Engineer: The target is a DUF7336 domain-containing protein, or possibly one domain of it: MQKVYFLYHVLYEDTDDEVAKIIGIYSSYKNAELAMERTKNKPGFIDFPDGFQILEDVLNRDSWVEGFVTYTYPID

The starting antibody Fv, with heavy chain (HC) and light chain (LC) each numbered sequentially, is: VH: EVQLEESGPELVKPGASVKISCKASGYTFTDYYYNWLRQKPGQGLEWIGWVDEEQSNYNEKFKDKATLTADTSSSIVYMHLSSLTSDDNAVYFCTRGLWIFGLDYWGEGTLLTVSS VL: DILMTQTPLSLPVSLGDQASISCRSSQSLVYVNNEYALEWYLQKPGQSPTLLIYKASNRESGVPDRFSGSGSGTDFTLKISRVEAEDLGVYYCFQQSNFLGTFGAGTKLEVK

Folding the sequences together gives this model.
């Protein structure tokens, strides 16, 4: 099982204004940490140090087994 | 099996230098960074610095005392200590780690004795 | 540099008591994923330290559930719900979130 590590920078998480950038994809957790340290003082990142996330995933594994579901319920 | 094997005890004279080694095995060497720590007799732990295959960083207190290097081909990290005095008498530990996951494996420690 | 202030420096207990150790940092230890880069280590006499807790509250594999870590920001606590003889030794908090590591001074847990 091959693991990969995504480095994200996320602003305004859990709001309507949420934005996310993928900084990169790394073969080890260490490489993702080092990339975060290279990035954290650059323009656009330096004022938002709490936005960094490292997420582990598995290479060649399907994440979604169902697509979007459309609901037509009344909004009252 | 993850192992960190430190070189054996050192007895040196004041003013000398010493190079302590830490051999890593049982995992991918470059997936971690390596820390060196000092513990004087009866005292707490002091962080000296960290090193990996490309870079290092130091506690300011040790910046002129210690030099950390790594050799990926042999999976060995080194600490060079210069201008030794009796203030350097301590056990020196190597550890591996990641920033958020801590120092999960430690060497047995290398006793350094500086005596005239 | 981040200063780590650990209290108490000596903690005498009777076996079976609860023990509580405090660690305060001079700066927030928030790191990636909004988790805290704060660890607790135990050094038993004559041994290398071992990792107990990482991310302020996550137990390392093999650590009994009587150990718990908590805290946020700058204030962190290690609790031992029922102290056993094998828990005696010196406890250290440690941070490494800014490329620079700092240990607390240590807390000696001993039988009173």
């Amino acid at each position: 099982m091959q693991k990969v590590y995504f480095l994200y920078h996320v602003l305004y998480e859990d709001t309507d204004d949420e934005v996310a950038k993928i900084i990169g994809i790394y073969s080890s957790y260490k490489n993702a940490e080092l990339a975060m340290e290279r990035t954290k003082n650059k323009p656009g990142f330096i004022d938002f140090p709490d936005g960094f996330q490292i997420l582990e995933d598995v290479l060649n594994r399907d994440s979604w087994v169902e697509g979007f579901v459309t609901y037509t319920y009344p909004i009252d | 099996e993850v192992q960190l094997e430190e070189s054996g005890p050192e007895l040196v004279k004041p003013g000398a230098s010493v190079k302590i080694s830490c051999k890593a095995s049982g995992y991918t060497f470059t997936d971690y960074y390596y820390n060196w720590l000092r513990q004087k007799p009866g005292q707490g732990l002091e962080w000296i610095g960290w090193v990996d295959e490309e870079q290092s960083n130091y506690n300011e207190k040790f910046k002129d005392k210690a030099t950390l290097t790594a050799d990926t081909s042999s999976s060995i990290v080194y600490m060079h200590l210069s201008s030794l005095t009796s203030d350097d008498n301590a056990v020196y530990f190597c550890t591996r780690g990641l920033w958020i996951f801590g120092l999960d494996y430690w060497g047995e420690g290398t006793l350094l004795t500086v005596s005239s | 540099d981040i200063l780590m202030t650990q209290t108490p420096l000596s903690l005498p207990v009777s076996l079976g008591d609860q023990a509580s150790i405090s660690c305060r940092s001079s700066q927030s230890l928030v790191y990636v994923n909004n988790e805290y880069a704060l660890e607790w280590y135990l050094q038993k006499p004559g041994q290398s330290p071992t990792l107990l807790i990482y991310k302020a509250s996550n137990r390392e594999s093999g650590v009994p559930d009587r150990f718990s870590g908590s805290g946020s920001g700058t204030d962190f606590t290690l609790k031992i719900s029922r102290v056993e003889a094998e828990d005696l030794g010196v406890y250290y908090c440690f941070q490494q979130s800014n490329f620079l590591g700092t240990f607390g001074a240590g807390t000696k847990l001993e039988v009173k």

Analyst: Every structure and binding outcome here comes from computation, with nothing measured.

Engineer: What happens with leucine in place of HC Tyr33, a CDR-H1 residue that only grazes target Lys30 and Glu33?

Analyst: Predicted binding is unchanged, so the starting design remains the baseline. Leucine rests against target Lys30 and HC Trp99 reaches target Leu34, but HC Tyr32 loses its backbone hydrogen bond to Lys30. The gains and loss may cancel.

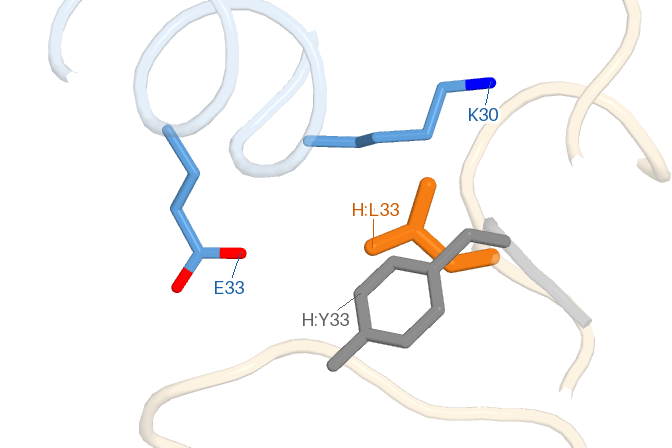
Leucine in place of HC Tyr33 near target Lys30 and Glu33, with the old side chain gray, the new one orange and target residues blue. In every panel, a dashed line is a polar contact in that particular model; the text goes by what most predictions agree on, which may be fewer bonds.

Engineer: In CDR-L1, LC Asn34 hydrogen-bonds to the backbone of target Asp50. What about tyrosine there?

Analyst: Predicted affinity stays about level. Tyrosine gives up that bond, lies against target Glu13, and hydrogen-bonds to it and to target Gln53. These and other new contacts bring no clear advantage, so asparagine stays.

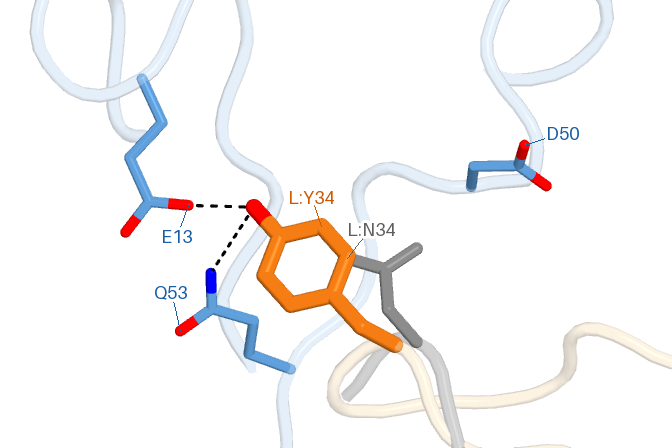
Tyrosine in place of LC Asn34, with target Glu13, Asp50 and Gln53.

Engineer: HC Asp52 in CDR-H2 sits against target Lys30 and forms a salt bridge with it. How does tyrosine in its place fare?

Analyst: Predicted binding is reduced. The mutant has no reliable pose, so its contacts are unknown. A neutral ring cannot form the salt bridge, which is a plausible cause.

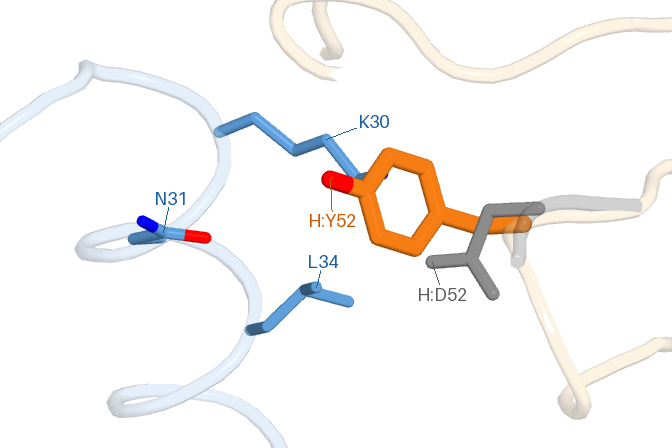
Tyrosine in place of HC Asp52, overlaid on the baseline pose, with target Lys30, Asn31 and Leu34.

Engineer: Its neighbor HC Glu53 also makes a salt bridge to target Lys30. And with tryptophan in place of Glu53?

Analyst: That substitution is predicted to weaken binding, and again the pose is uncertain. The lysine seems to favor having both acidic partners, though the added bulk could also matter.

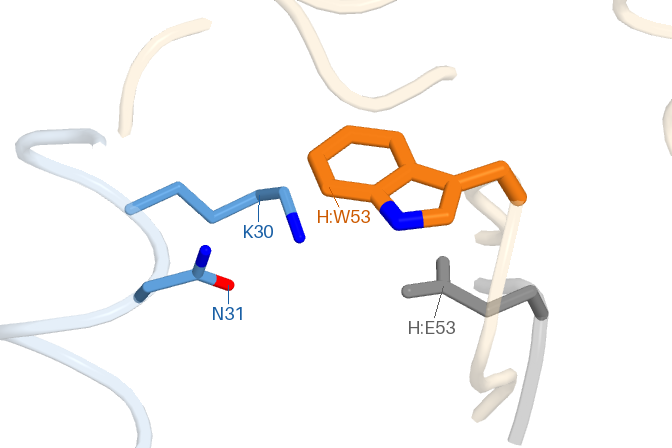
Tryptophan in place of HC Glu53, with target Lys30 and Asn31.

Engineer: What about leucine in place of LC Tyr31, which leans on target Met36 from CDR-L1?

Analyst: Predicted affinity is lower, and the mutant cannot be placed with confidence. Methionine often sits well against aromatic rings, and leucine may lack the reach or flat face to substitute.

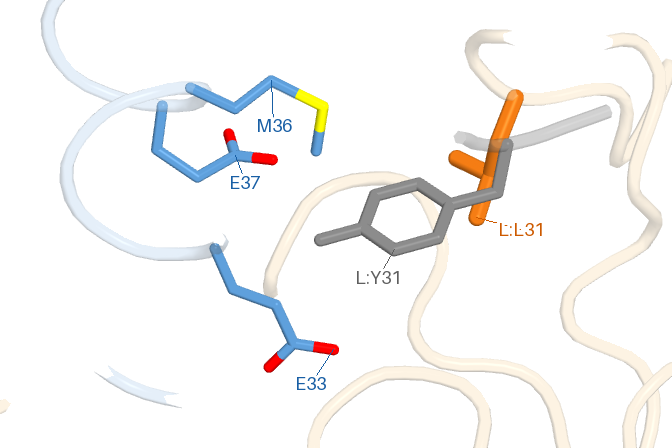
Leucine in place of LC Tyr31, overlaid on the baseline pose, with target Glu33, Met36 and Glu37.

Engineer: In CDR-H3, HC Phe101 contacts target Tyr29. What does tyrosine do in its place?

Analyst: It makes little difference to predicted binding. The ring still meets target Tyr29, although HC Tyr32 loses its backbone bond to target Lys30. The hydroxyl apparently adds nothing useful, and phenylalanine stays.

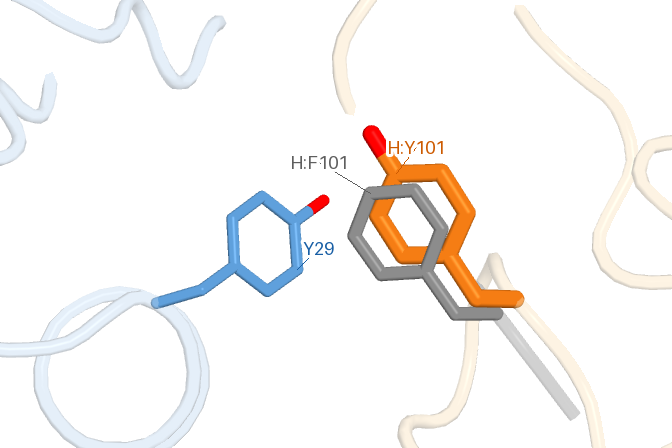
Tyrosine in place of HC Phe101, with target Tyr29.

Engineer: HC Trp99, in the same loop, lies against target Glu33 and hydrogen-bonds to it through the backbone. What about proline in place of Trp99?

Analyst: The modelled interface improves, and this mutant becomes the baseline. Proline still touches target Glu33 but has no backbone NH to donate. The backbone bonds to Glu33 from positions 99 and 100 disappear, while LC Tyr31 gains a hydrogen bond to it. Proline may hold the loop in a favorable shape, though the contacts alone don't establish that.

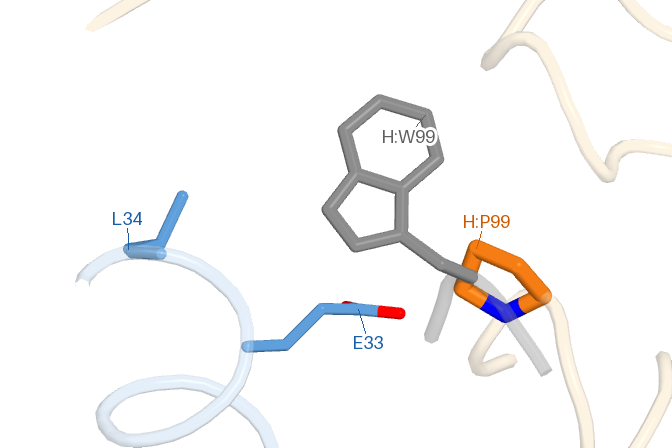
Proline in place of HC Trp99, with target Glu33 and Leu34.

Engineer: Next door, HC Ile100 rests on target Tyr29. How does serine in its place do?

Analyst: Predicted binding is stronger, so serine joins Pro99 in the baseline. It keeps the Tyr29 contact and hydrogen-bonds to target Glu33 through both backbone and side chain. HC Trp50 and LC Phe99 now reach target Leu34, while HC Tyr33 loses a bond to Glu33 and LC Asn33 leaves target Gln53. A small hydroxyl donor probably suits the nearby carboxylate better than a branched hydrocarbon.

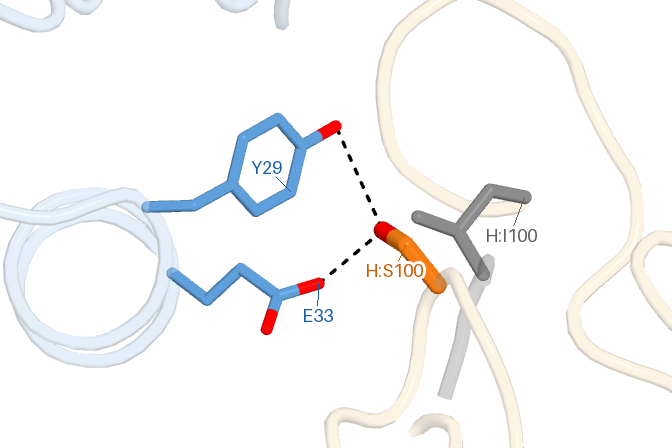
Serine in place of HC Ile100, with target Tyr29 and Glu33.

Engineer: What about proline in place of HC Phe101, the ring against target Tyr29?

Analyst: Predicted affinity is far lower. Proline makes no lasting target contact, and HC Ser100 loses both its Tyr29 contact and its side-chain bond to target Glu33. Removing the ring while constraining the backbone probably unsettles the neighboring residue too.

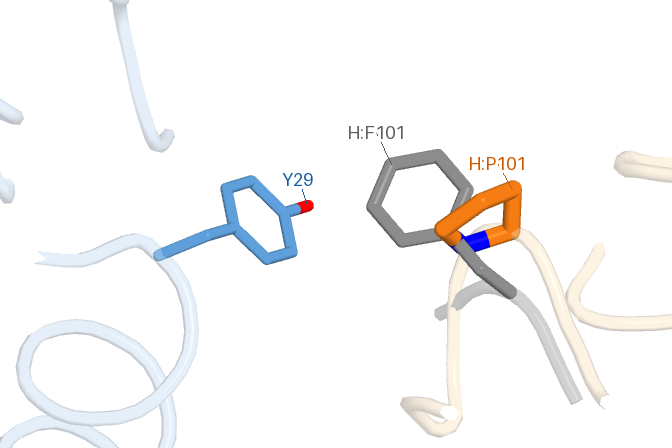
Proline in place of HC Phe101, with target Tyr29.

Engineer: HC Leu98, also in CDR-H3, nestles against target Tyr29 and Lys30. Suppose lysine takes its place?

Analyst: The modelled interface deteriorates. The new lysine finds no stable partner, and although HC Tyr33 gains contacts, HC Pro99 leaves target Glu33 and HC Ser100 leaves Tyr29. A positive charge likely fits poorly beside target Lys30, where leucine offers a nonpolar surface.

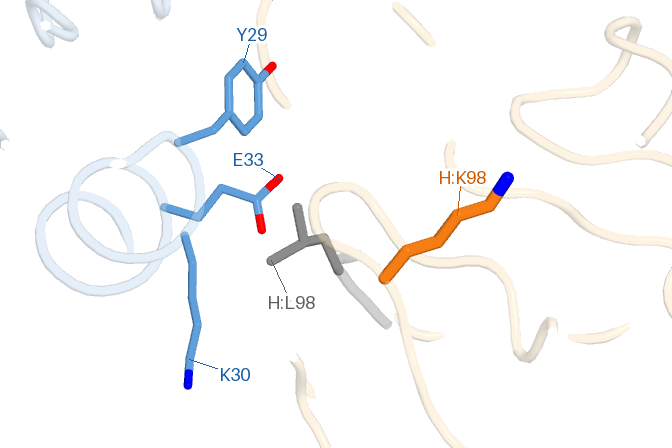
Lysine in place of HC Leu98, with target Tyr29, Lys30 and Glu33.

Engineer: And glutamate in place of HC Pro99, which touches target Glu33?

Analyst: Predicted binding is weaker. Glutamate makes a backbone bond to Glu33 but brings its negative charge close to target Glu37, and LC Tyr31 loses its bond to Glu33. Repulsion may add to the cost of giving up proline's rigidity.

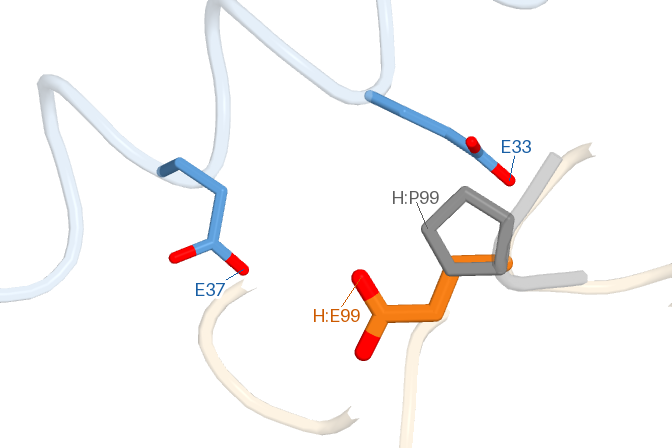
Glutamate in place of HC Pro99, with target Glu33 and Glu37.

Engineer: HC Thr30 in CDR-H1 makes a backbone hydrogen bond to target Lys30. What about valine there?

Analyst: Predicted binding is essentially unchanged, and threonine stays. Valine keeps the bond, as expected for a main-chain interaction, though HC Tyr33 slips off Lys30.

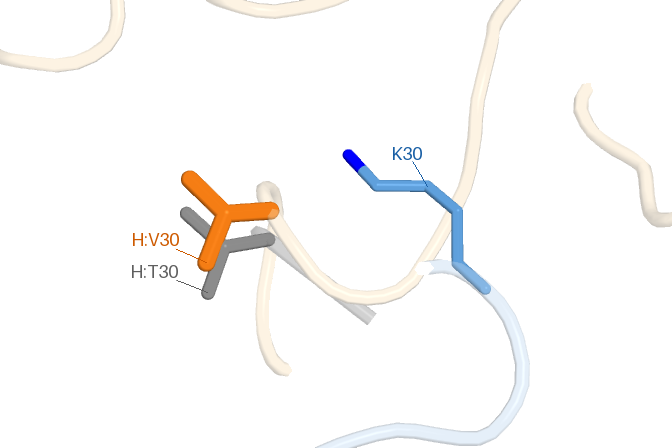
Valine in place of HC Thr30, with target Lys30.

Engineer: HC Tyr32 also bonds to target Lys30 through its backbone. How does glutamate in its place fare?

Analyst: Predicted affinity is about the same, so tyrosine is kept. The bond persists and LC Ser97 gains a backbone bond to target Lys40. Glutamate forms no salt bridge with Lys30, which may be why its charge brings no benefit.

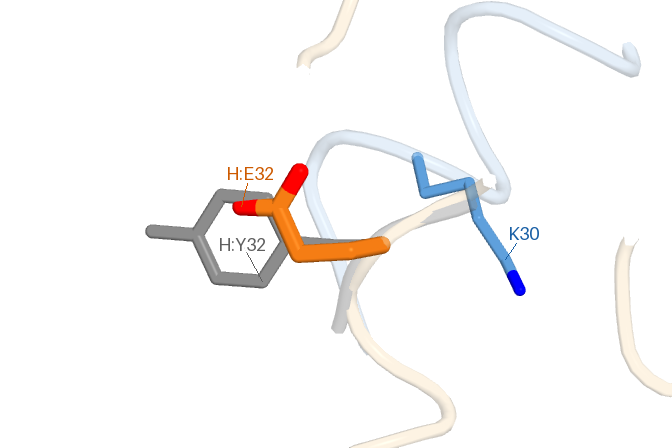
Glutamate in place of HC Tyr32, with target Lys30.

Engineer: With Ser100 present, what happens with the original tryptophan in place of HC Pro99, against target Glu33?

Analyst: It is predicted to weaken binding. Tryptophan makes a backbone bond to Glu33 and spreads over target Met36 and Glu37, but LC Val32 leaves target Gln53, LC Phe99 leaves Glu33, and HC Tyr32 loses its bond to target Lys30. Proline outperforms both tryptophan and glutamate, suggesting that loop shape matters more here than that backbone bond.

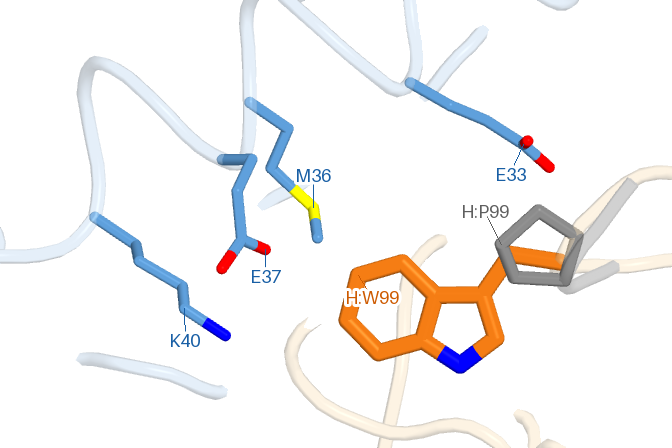
Tryptophan in place of HC Pro99, with target Glu33, Met36, Glu37 and Lys40.

Engineer: What about lysine in place of HC Phe101, the partner of target Tyr29?

Analyst: Predicted binding is reduced. Lysine holds no consistent target contact, and the pose shifts. Some contacts form elsewhere, but HC Thr30, Tyr32 and Tyr33 all let go of target Lys30. With tyrosine tolerated and both proline and lysine unfavorable, an aromatic ring appears to anchor this position.

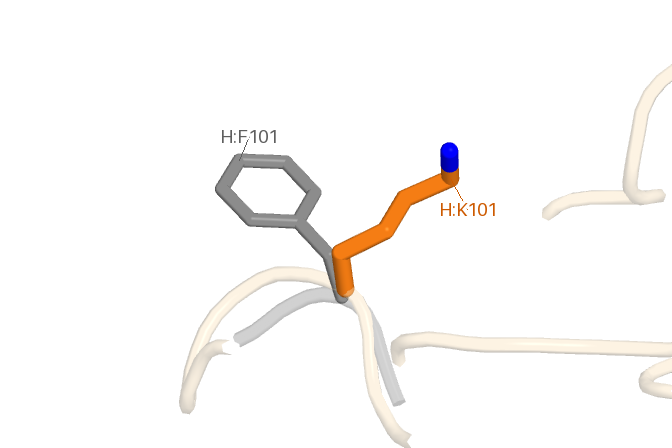
Lysine in place of HC Phe101, with the baseline binder overlaid on the mutant's pose.

Engineer: In the current baseline, HC Tyr33 lies against target Lys30. What does leucine in its place do now?

Analyst: Predicted affinity is higher, and this mutant becomes the baseline. Leucine keeps the Lys30 contact, LC Asn33 gains a hydrogen bond to target Tyr29, and HC Tyr32 loses its backbone bond to Lys30. The same substitution is neutral in the starting design, so its benefit appears to depend on the altered CDR-H3. The contacts don't clearly show why.

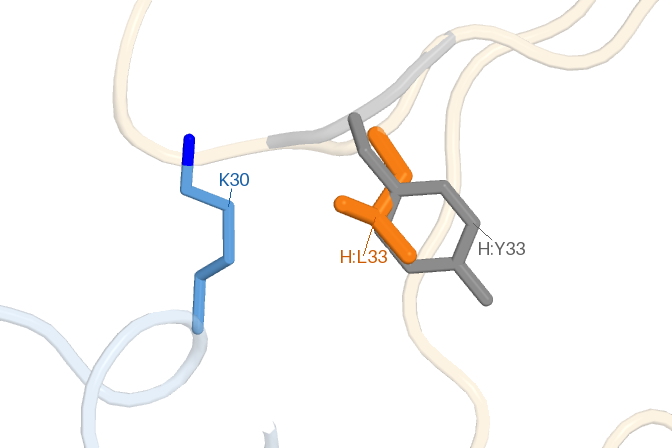
Leucine in place of HC Tyr33, with target Lys30.

Engineer: HC Ser100 touches target Tyr29 and hydrogen-bonds to target Glu33. What about asparagine in its place?

Analyst: Predicted binding is much weaker. Asparagine only brushes Glu33, and LC Asn33 loses its bond to Tyr29. Polarity alone seems insufficient: serine outperforms both asparagine and isoleucine, probably because its short side chain fits and positions a hydroxyl by the carboxylate.

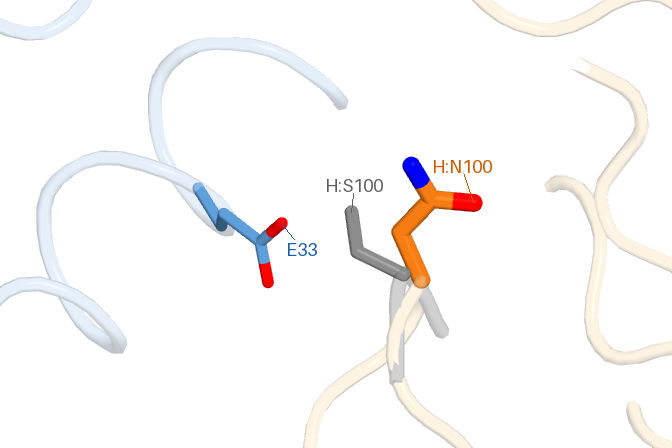
Asparagine in place of HC Ser100, with the baseline binder overlaid on the mutant's pose, near target Glu33.

Engineer: Which design comes out best overall?

Analyst: The one with leucine in place of HC Tyr33, proline in place of HC Trp99 and serine in place of HC Ile100. Its predicted binding is far stronger than the starting design's, and its interface is modelled with confidence.

Its sequence is: VH: EVQLEESGPELVKPGASVKISCKASGYTFTDYLYNWLRQKPGQGLEWIGWVDEEQSNYNEKFKDKATLTADTSSSIVYMHLSSLTSDDNAVYFCTRGLPSFGLDYWGEGTLLTVSS VL: DILMTQTPLSLPVSLGDQASISCRSSQSLVYVNNEYALEWYLQKPGQSPTLLIYKASNRESGVPDRFSGSGSGTDFTLKISRVEAEDLGVYYCFQQSNFLGTFGAGTKLEVK

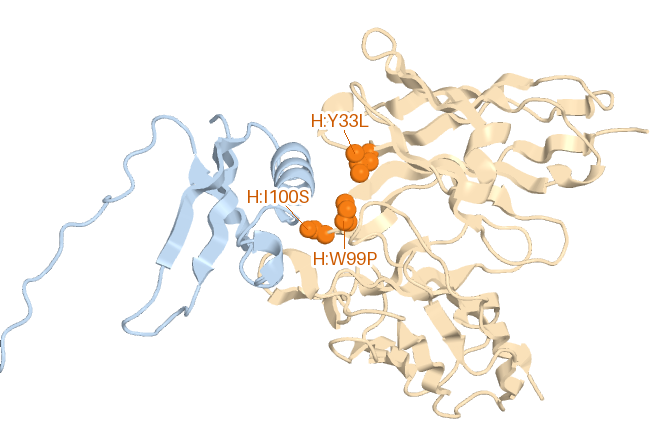
The whole final complex, with the target pale blue, the binder pale orange and side chains that differ from the start as orange spheres.

Engineer: So what does this target want from a binder?

Analyst: The predictions favor a binder centered on target Tyr29, Lys30 and Glu33, all in a helix. Lys30 is best met by acidic residues at HC 52 and 53, with leucines at HC 33 and 98. Tyr29 favors an aromatic ring at HC 101. Near Glu33, the preference is for rigid proline at HC 99 and small, hydrogen-bonding serine at HC 100.

On the light chain, the predictions favor keeping Tyr31 against target Glu33 and Met36. LC Val32 and Asn33 engage the target strand from Phe52 to Ile54, while HC Trp50 and LC Phe99 cover target Leu34, though none of these four is tested by substitution. HC 30, HC 32 and LC 34 tolerate the changes tried.

The predictions disfavor aromatics in place of the CDR-H2 acids, lysine at HC 98 or 101, proline at HC 101, glutamate or tryptophan at HC 99, and side chains larger than serine at HC 100.